# Mutating a minibinder against dihydroneopterin aldolase

The target was dihydroneopterin aldolase from Caballeronia fortuita.

Target sequence: MDIVYIEGLTGETVVGIDKSELHDPQTVRMSLAIGVATLRACATDRIEDTINYAAVREAIHVLLASHGVQLLEALAERIAQMVIADFGAQWVRVVLAKPAKFDDVDAVGVVIERRRRGANRDLGWIGRGYVVG

Starting binder sequence: DKLSKELKRLLRQLKNDLKKIIEQPDTLINNEDPERFLGRIGNAAKYLAKKIPELAKLYEIYKKFKEEGRFDNKKEVAKEILKELEKFLEKQ

Co-folded model of the target and the binder:
């Protein structure tokens, strides 16, 4: 499995359950690790053969502007499922954090990992068309 | 085409969200209270104003209502923003 990653992406979003958070967007910081079976772009040097991280970045900003969830956990879930559904990821790790409201805590956050359902079954077909090379 | 697929998606989502507020301004929308839902409209308008200068007025309308404390009339806020959004969409 090959991994494309985006480190330290920031954006503004409305998140949290406190009344003080309803109308004031907060800066969130995230990092993504995006797993695919094989990055064909390593051989072909074509953008079509990789995860287009510029497109992922834009899709994340759109999601930050349009989601309807309150918790960082649910937001991370939405990001993970979007990357799987829209970018063909087999696996994704989302690290998502926001500034803490406490003087002695810099940030609070969540780390989740998700896999595309059925991805492991594809790895079980060694005799069904693999080219030995 | 001068708009990315993702910006077109956001514009469509924003249009639909504004219509929901206009139709049912005081009911829960996607399990979210209308005031929070309107706050997300404001954030979407802010992002769009950054990416598409012709849409700067969307965020200006939102800010005006916020500063004047007129969010109790959520239907009116949404109607004014939607009117400007539709003017832009008709030109595309």
């Amino acid at each position: 499995m090959d991994i494309v990653y985006i480190e330290g992406l920031t954006g503004e979003t409305v998140v949290g359950i406190d009344k003080s958070e309803l109308h004031d967007p907060q800066t969130v910081r995230m990092s993504l690790a995006i797993g695919v079976a094989t990055l064909r772009a390593c051989a072909t040097d074509r953008i079509e053969d990789t995860i287009n991280y510029a497109a992922v970045r834009e899709a994340i900003h759109v999601l930050l502007a349009s989601h309807g969830v309150q918790l960082l956990e649910a937001l991370a879930e939405r990001i993970a499922q979007m990357v799987i559904a829209d970018f063909g990821a087999q696996w994704v790790r989302v690290v998502l954090a926001k500034p803490a409201k406490f003087d002695d805590v810099d940030a609070v956050g969540v780390v989740i990992e998700r896999r595309r359902r059925g991805a492991n079954r594809d790895l079980g077909w060694i005799g069904r068309g693999y080219v030995v090379g | 085409d001068k708009l990315s697929k993702e910006l077109k998606r956001l514009l469509r989502q924003l249009k639909n969200d504004l219509k929901k507020i206009i139709e049912q301004p005081d009911t829960l929308i996607n399990n979210e209270d209308p005031e929070r839902f309107l706050g997300r409209i404001g954030n979407a308008a802010k992002y769009l104003a950054k990416k598409i200068p012709e849409l700067a007025k969307l965020y200006e309308i939102y800010k005006k209502f916020k500063e004047e404390g007129r969010f109790d009339n959520k239907k009116e806020v949404a109607k004014e923003i939607l009117k400007e959004l539709e003017k832009f969409l008709e030109k595309q």

Every structure and binding outcome here was predicted by computation rather than measured.

Mutant 1. The binder was changed from L to R at position 10, in helix 1, and from E to R at position 35, in helix 2. L10 had rested on target V62, and E35 had hydrogen-bonded to target H23. Following these mutations, the binder was predicted to bind far more weakly, and the starting design remained the running best. No reliable complex emerged. A charge placed against hydrophobic V62 was a plausible cause, though either mutation could have been responsible.

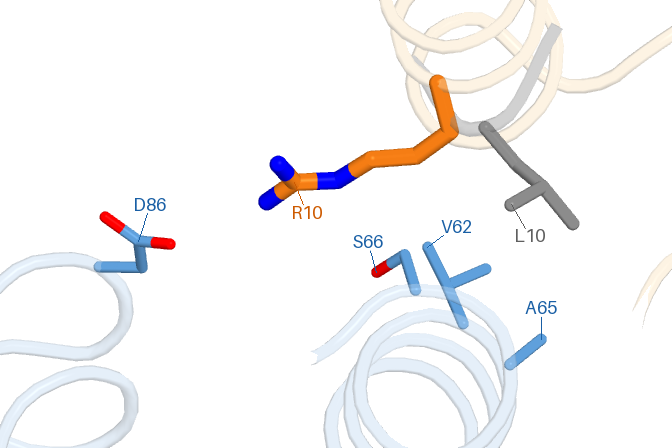
L to R at position 10, overlaid on the earlier pose, with the old side chain gray, the new one orange and target V62, A65, S66 and D86 blue. The close-ups each come from a single predicted structure, whose polar contacts are dashed; only those that persist from model to model count as bonds in the text.

Mutant 2. Next came E to D at position 6, in helix 1, and E to P at loop position 32. E6 had lain against target E58 and A59, while E32 had grazed G68. Scoring suggested essentially unchanged binding, and neither mutation was kept. The shorter D6 met target V62, and P32 found no lasting partner. New contacts with target S66 and T13 may have offset a lost hydrogen bond to E58.

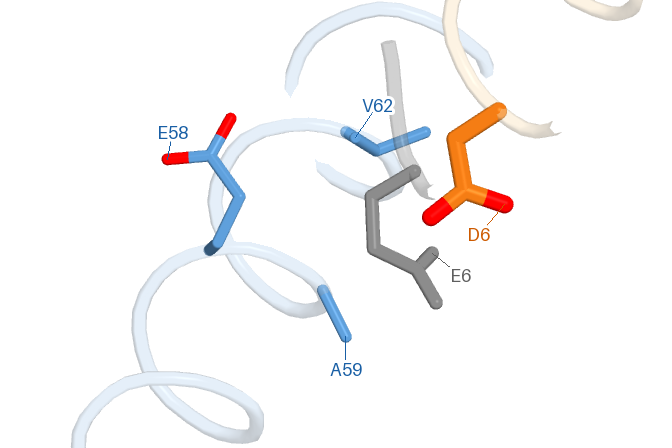
E to D at position 6, with target E58, A59 and V62.

Mutant 3. This mutant combined L to F at position 10, which had touched target V62, with E to I at position 32, at the edge of target G68. Our calculations indicated that the pair strongly disfavored complex formation, and it was dropped. The binder could not be placed with confidence. Phenylalanine preserved the hydrophobic character, so its rigid ring may simply have fitted poorly against the target helix.

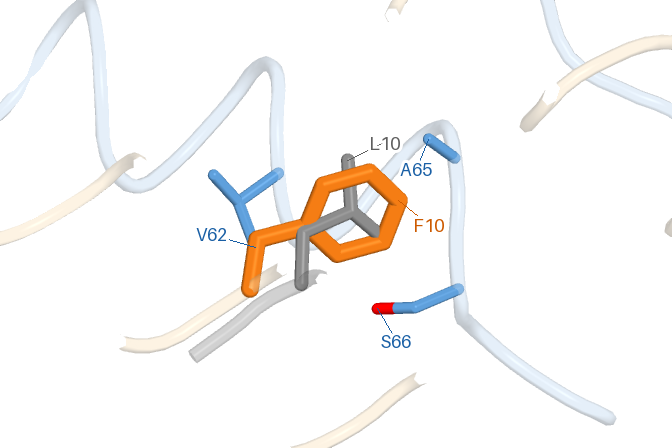
L to F at position 10, with target V62, A65 and S66.

Mutant 4. Helix 2 received R to S at position 36 and G to A at position 39. R36 had hydrogen-bonded to the target's G16 backbone and touched L22 and Q70, while G39 had skimmed V14, L22 and H23. All told, this variant was predicted to bind more strongly, and it became the running best. S36 kept only the L22 contact, and A39 settled against target H23. Alanine adds a methyl group and favors helices more than glycine does, which may have outweighed the loss of the arginine.

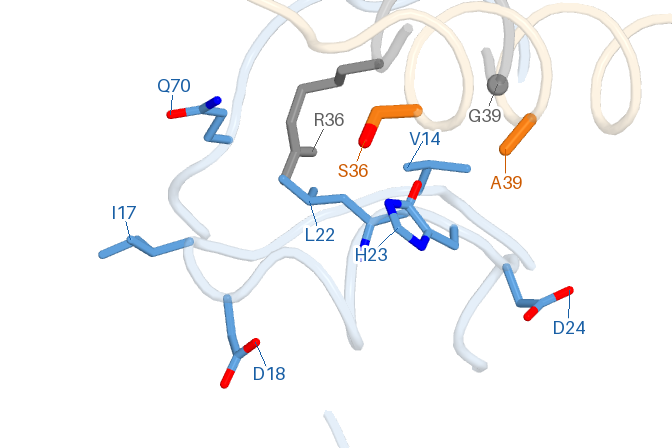
R to S at position 36 and G to A at position 39, with target V14, L22, H23 and Q70.

Mutant 5. Also in helix 2, E to H at position 35 accompanied Y to L at position 47. E35 had hydrogen-bonded to target H23, and Y47 had leaned on H61. This binder was a weaker predicted hit than the running best and was set aside. H35 touched H23 without the hydrogen bond, and binder K66 lost its bond to the H23 backbone. L47 reached target H61, V62 and A65, but the wider packing apparently did not repay those losses.

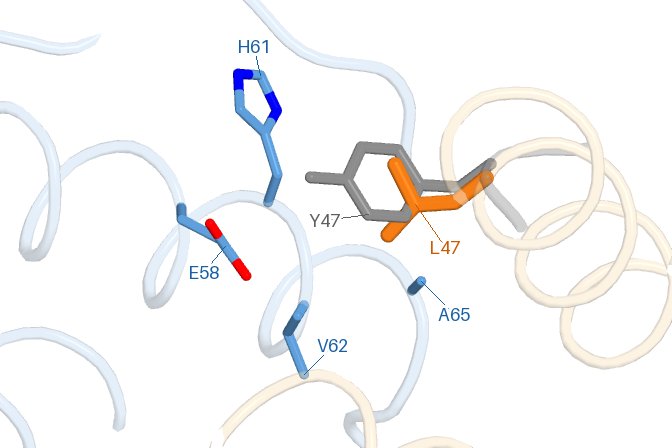
Y to L at position 47, with target E58, H61, V62 and A65.

Mutant 6. The mutations were D to W at loop position 33 and N to Y at position 43, in helix 2. D33 had hydrogen-bonded to target H23, and N43 to the E12 backbone. The modelled grip loosened sharply, and the running best stood. No dependable structure was available to explain why, but two large rings replacing small polar groups could have crowded the interface.

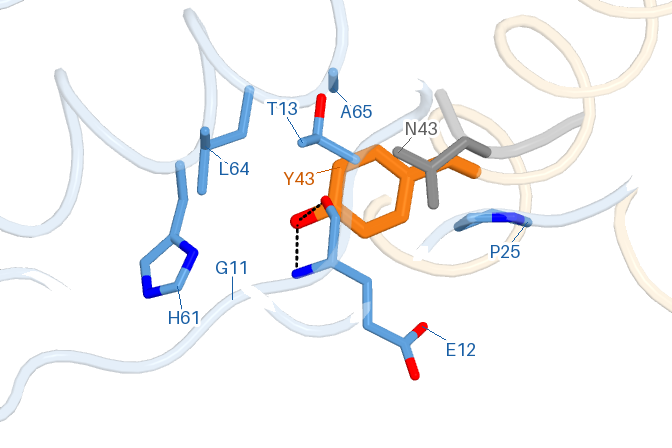
N to Y at position 43, with target E12, T13, P25 and A65.

Mutant 7. Here E to K at position 6 joined N to V at position 43. E6 had touched target E58, A59 and V62, while N43 had bonded to the E12 backbone and touched P25. Following these mutations, predicted binding was stronger, and both were carried forward. K6 retained A59 and V62 and formed a salt bridge with target D86. V43 nestled among target T13, P25 and A65, and binder Q13 gained a hydrogen bond to the target's S66 backbone. A positive charge near acidic residues and a compact hydrophobic group on a largely nonpolar patch could both have helped.

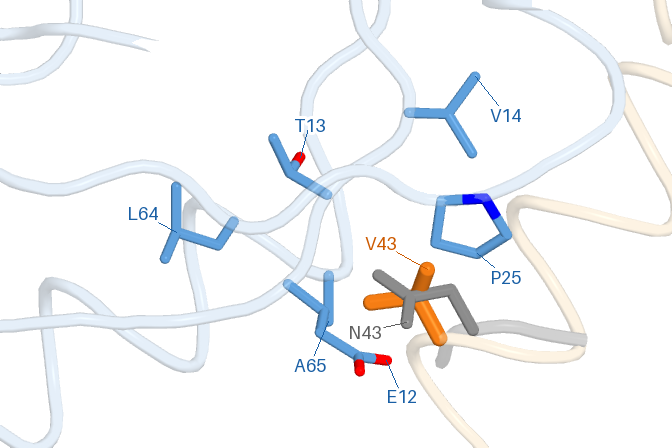
N to V at position 43, with target E12, T13, P25 and A65.

Mutant 8. This mutant carried L to K at position 10 and E to D at position 35. In the running best, L10 sat against target A65 and E35 against H23. Scoring suggested much poorer binding, so both were discarded. No convincing complex formed in the model. As with arginine, a charge at position 10 probably suited the nonpolar surface badly, although position 35 had again changed alongside it.

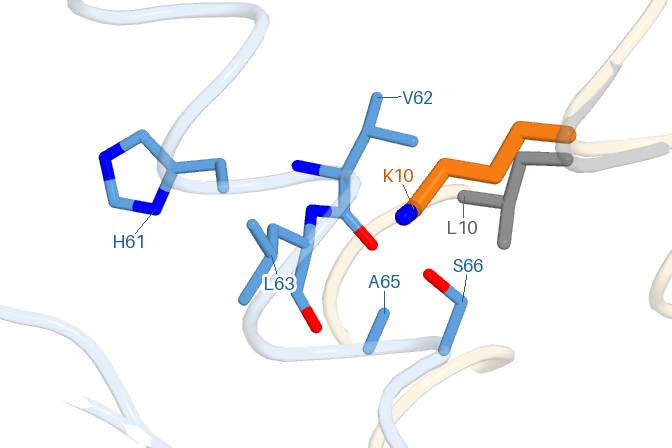
L to K at position 10, overlaid on the earlier pose, with target V62, A65 and S66.

Mutant 9. Helix 2 took E to K at position 35 and A to L at position 44. E35 had contacted target H23, and A44 had only brushed A65. Our calculations indicated that the pair disfavored complex formation, and it was not retained. K35 still met H23, and L44 pressed on A65, but binder K6 lost its salt bridge to target D86 and binder S4 its hydrogen bond to target E58. The added bulk may have nudged helix 1 out of position.

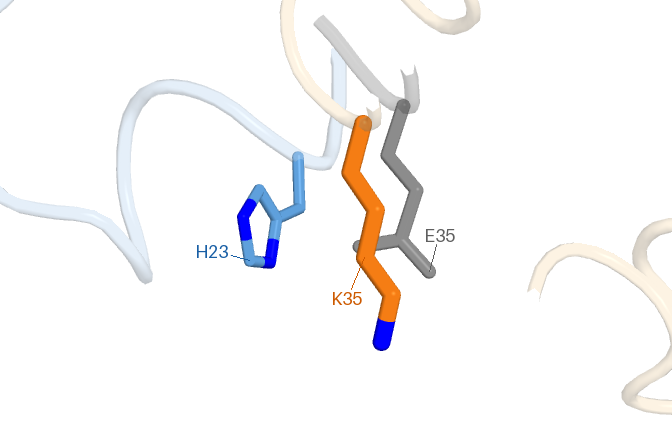
E to K at position 35, with target H23.

Mutant 10. In the same helix, R to D at position 40 was paired with Y to L at position 47. R40 had lain on target V14, and Y47 on H61. All told, the variant was expected to bind far more weakly, leaving the running best in place. Its position on the target was uncertain. Because L47 had appeared in the milder setback of mutant 5, suspicion fell on D40, which reversed the charge and lacked arginine's reach.

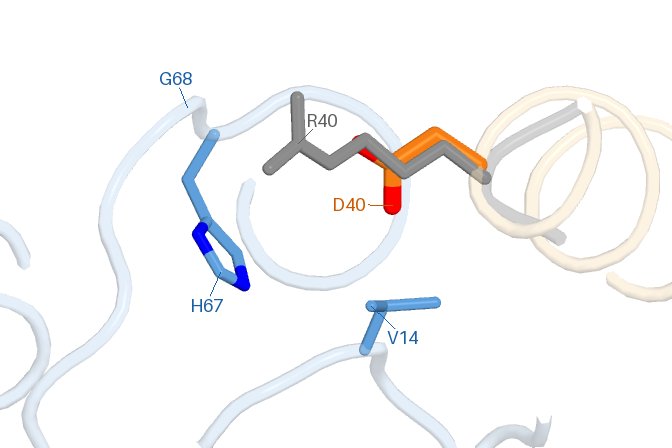
R to D at position 40, overlaid on the earlier pose, with target V14, H67 and G68.

Mutant 11. K to R at position 20, in helix 1, came with S to R at position 36. K20 had made no persistent target contact, and S36 had touched target L22. This binder was a stronger predicted hit than the running best and replaced it. R20 still had no steady partner, whereas R36 lay along target V14 and L22 and hydrogen-bonded to the G16 and V69 backbones. The restored arginine was thus the likelier contributor, suggesting that mutant 4 had owed its gain to A39.

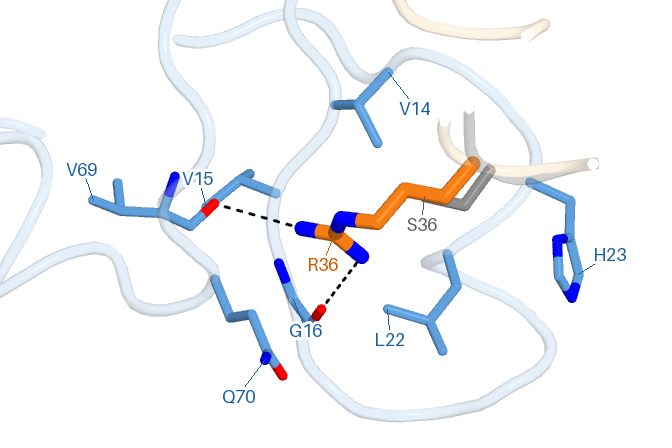
S to R at position 36, with target V14, G16, L22 and V69.

Mutant 12. The mutations were E to Y at position 35 and R to L at position 36. E35 had hydrogen-bonded to target H23, and R36 had engaged V14, G16, L22 and V69. The computed grip loosened, and neither was adopted. Y35 touched H23 and L36 touched L22, but the hydrogen bonds from both positions vanished. Packing alone seemed a poor substitute on these target loops, which offered polar partners.

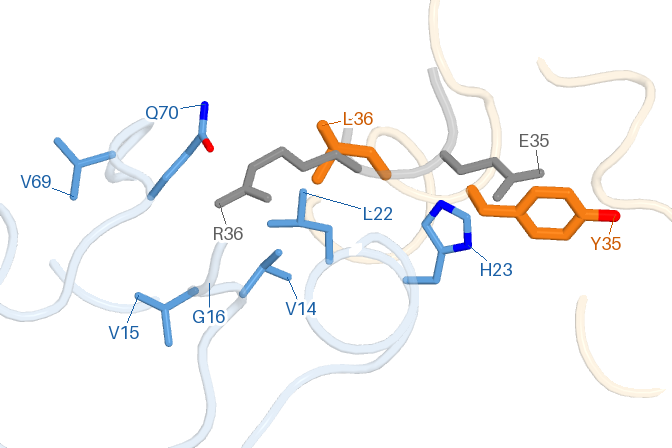
E to Y at position 35 and R to L at position 36, with target G16, L22, H23 and V69.

Mutant 13. Helix 1 received L to Q at position 7 and L to V at position 10. L7 had rested on target E58, and L10 on V62 and A65. Following these mutations, predicted binding was far weaker, and both were rejected. Q7 made no lasting contact. V10 kept both partners, yet the hydrogen bonds from binder S4 and Q13 disappeared. A polar residue at 7 and a shorter one at 10 may together have unsettled the helix.

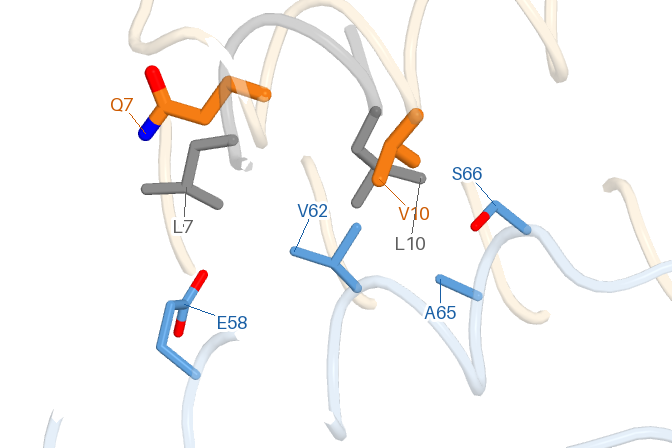
L to Q at position 7 and L to V at position 10, with target E58, V62, A65 and S66.

Mutant 14. L to M at position 7 was combined with A to W at position 44. L7 had contacted target E58, while A44 had scarcely reached A65. Scoring suggested much poorer binding, and the running best was unchanged. The model gave no trustworthy arrangement. Methionine is a fairly conservative replacement for leucine, so the likelier problem was a tryptophan with too little room.

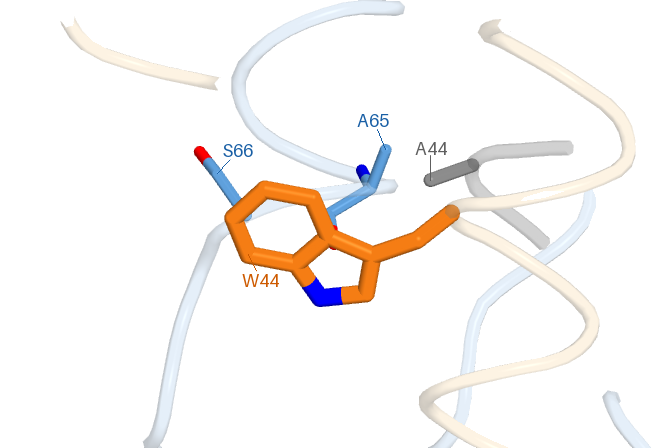
A to W at position 44, with target A65 and S66.

Mutant 15. This mutant had S to R at position 4, in the opening loop, and A to Y at position 44. S4 had hydrogen-bonded to target E58, and A44 had just grazed A65. Our calculations indicated that the pair strongly disfavored complex formation, and it was dropped. Y44 made extensive contacts, including hydrogen bonds to target T13 and H67. However, R4 held nothing steadily, and binder L10 left target V62 and A65. The tyrosine may have won its own contacts by prying helix 1 away.

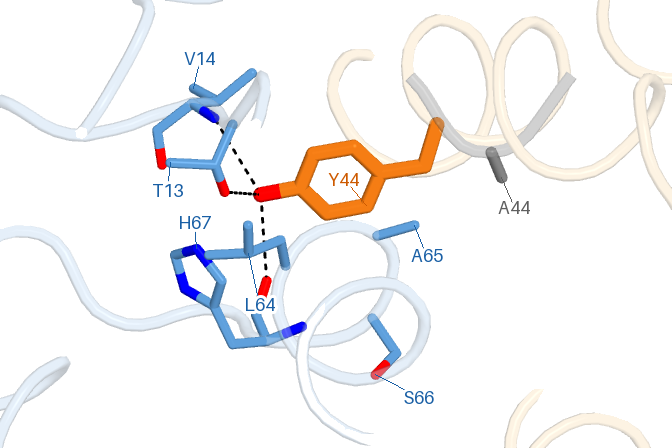
A to Y at position 44, with target T13, V14, A65, S66 and H67.

Mutant 16. L to I at position 7 accompanied T to S at loop position 27. L7 had lain against target E58, and T27 had lacked a regular target partner. All told, this variant was predicted to bind more strongly, and it became the running best. I7 still touched E58 and S27 remained unengaged, so the local contacts did not explain the gain. A subtle shift in seating was possible, since binder E32 gained a hydrogen bond to target Q70, and binder R36 one to the target's E21 backbone.

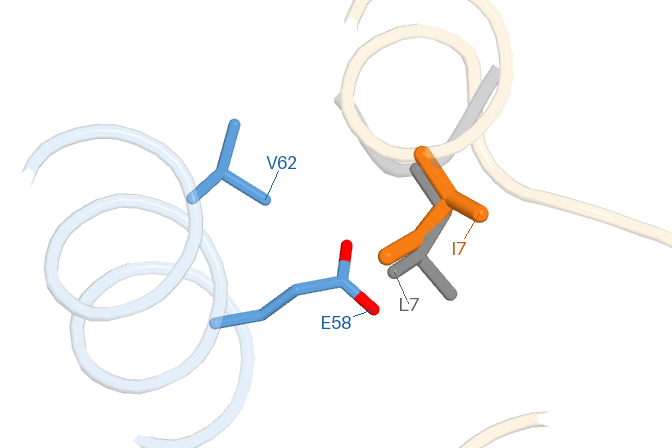
L to I at position 7, with target E58 and V62.

Mutant 17. Helix 1 took L to I at position 11 and Q to V at position 13. L11 had no stable target contact, while Q13 had touched target S66 and hydrogen-bonded to its backbone. This binder was a weaker predicted hit than the running best and was not kept. I11 stayed unengaged, and V13 touched S66 with a side chain unable to hydrogen-bond. That loss, together with the disappearance of the contacts gained in mutant 16, plausibly accounted for the decline.

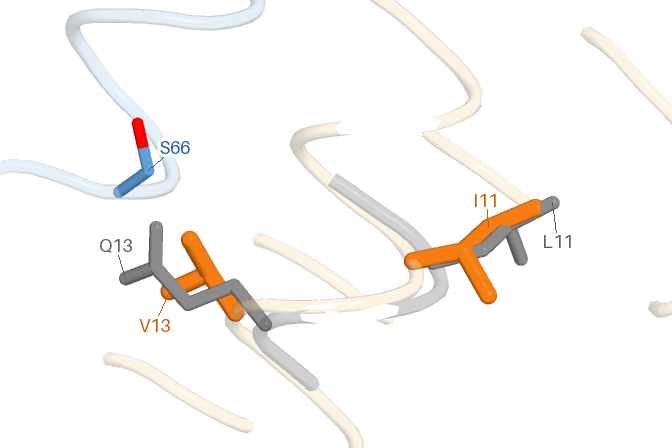
L to I at position 11 and Q to V at position 13, with target S66.

The best design overall was mutant 16, predicted to bind far better than the start and with a confidently modelled interface. It carried the new residues K6, I7, R20, S27, A39 and V43, with the original R36 restored.

Final binder sequence: DKLSKKIKRLLRQLKNDLKRIIEQPDSLINNEDPERFLARIGVAAKYLAKKIPELAKLYEIYKKFKEEGRFDNKKEVAKEILKELEKFLEKQ

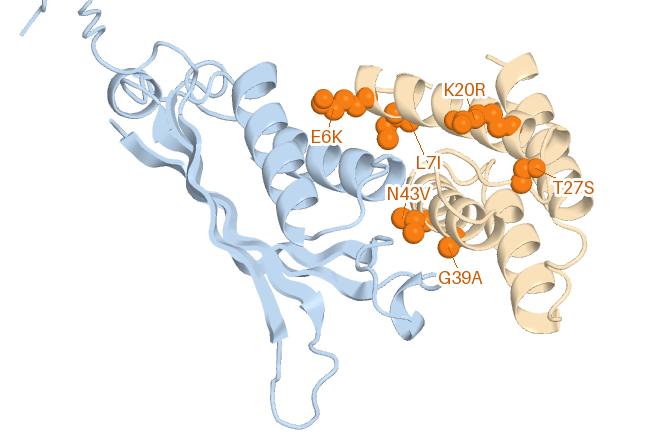
The final complex, with the target pale blue, the binder pale orange and side chains that differ from the start as orange spheres.

Along the target surface from E58 to S66, the predictions favored aliphatic side chains flanked by polar ones. Binder I7 and L10 supplied the packing, S4 and Q13 hydrogen-bonded at either end, and K6 reached the target's acidic D86. From helix 2, they favored a compact hydrophobic V43 against target T13, P25 and A65, with Y47 retained on target H61. Binder K46 and K51 formed salt bridges with target E12 and E58 but were never varied.

At the target's loops, the predictions favored long hydrogen-bond donors, binder R36 and R40, to reach the backbone, and a small A39 with acidic D33 and E35 around target H23. They disfavored every mutant that replaced L10 or E35 or enlarged A44, as well as those with an aromatic ring at 43, an acid at 40 or valine at 13. Because mutations always came in pairs, each preference at a single position remained an inference.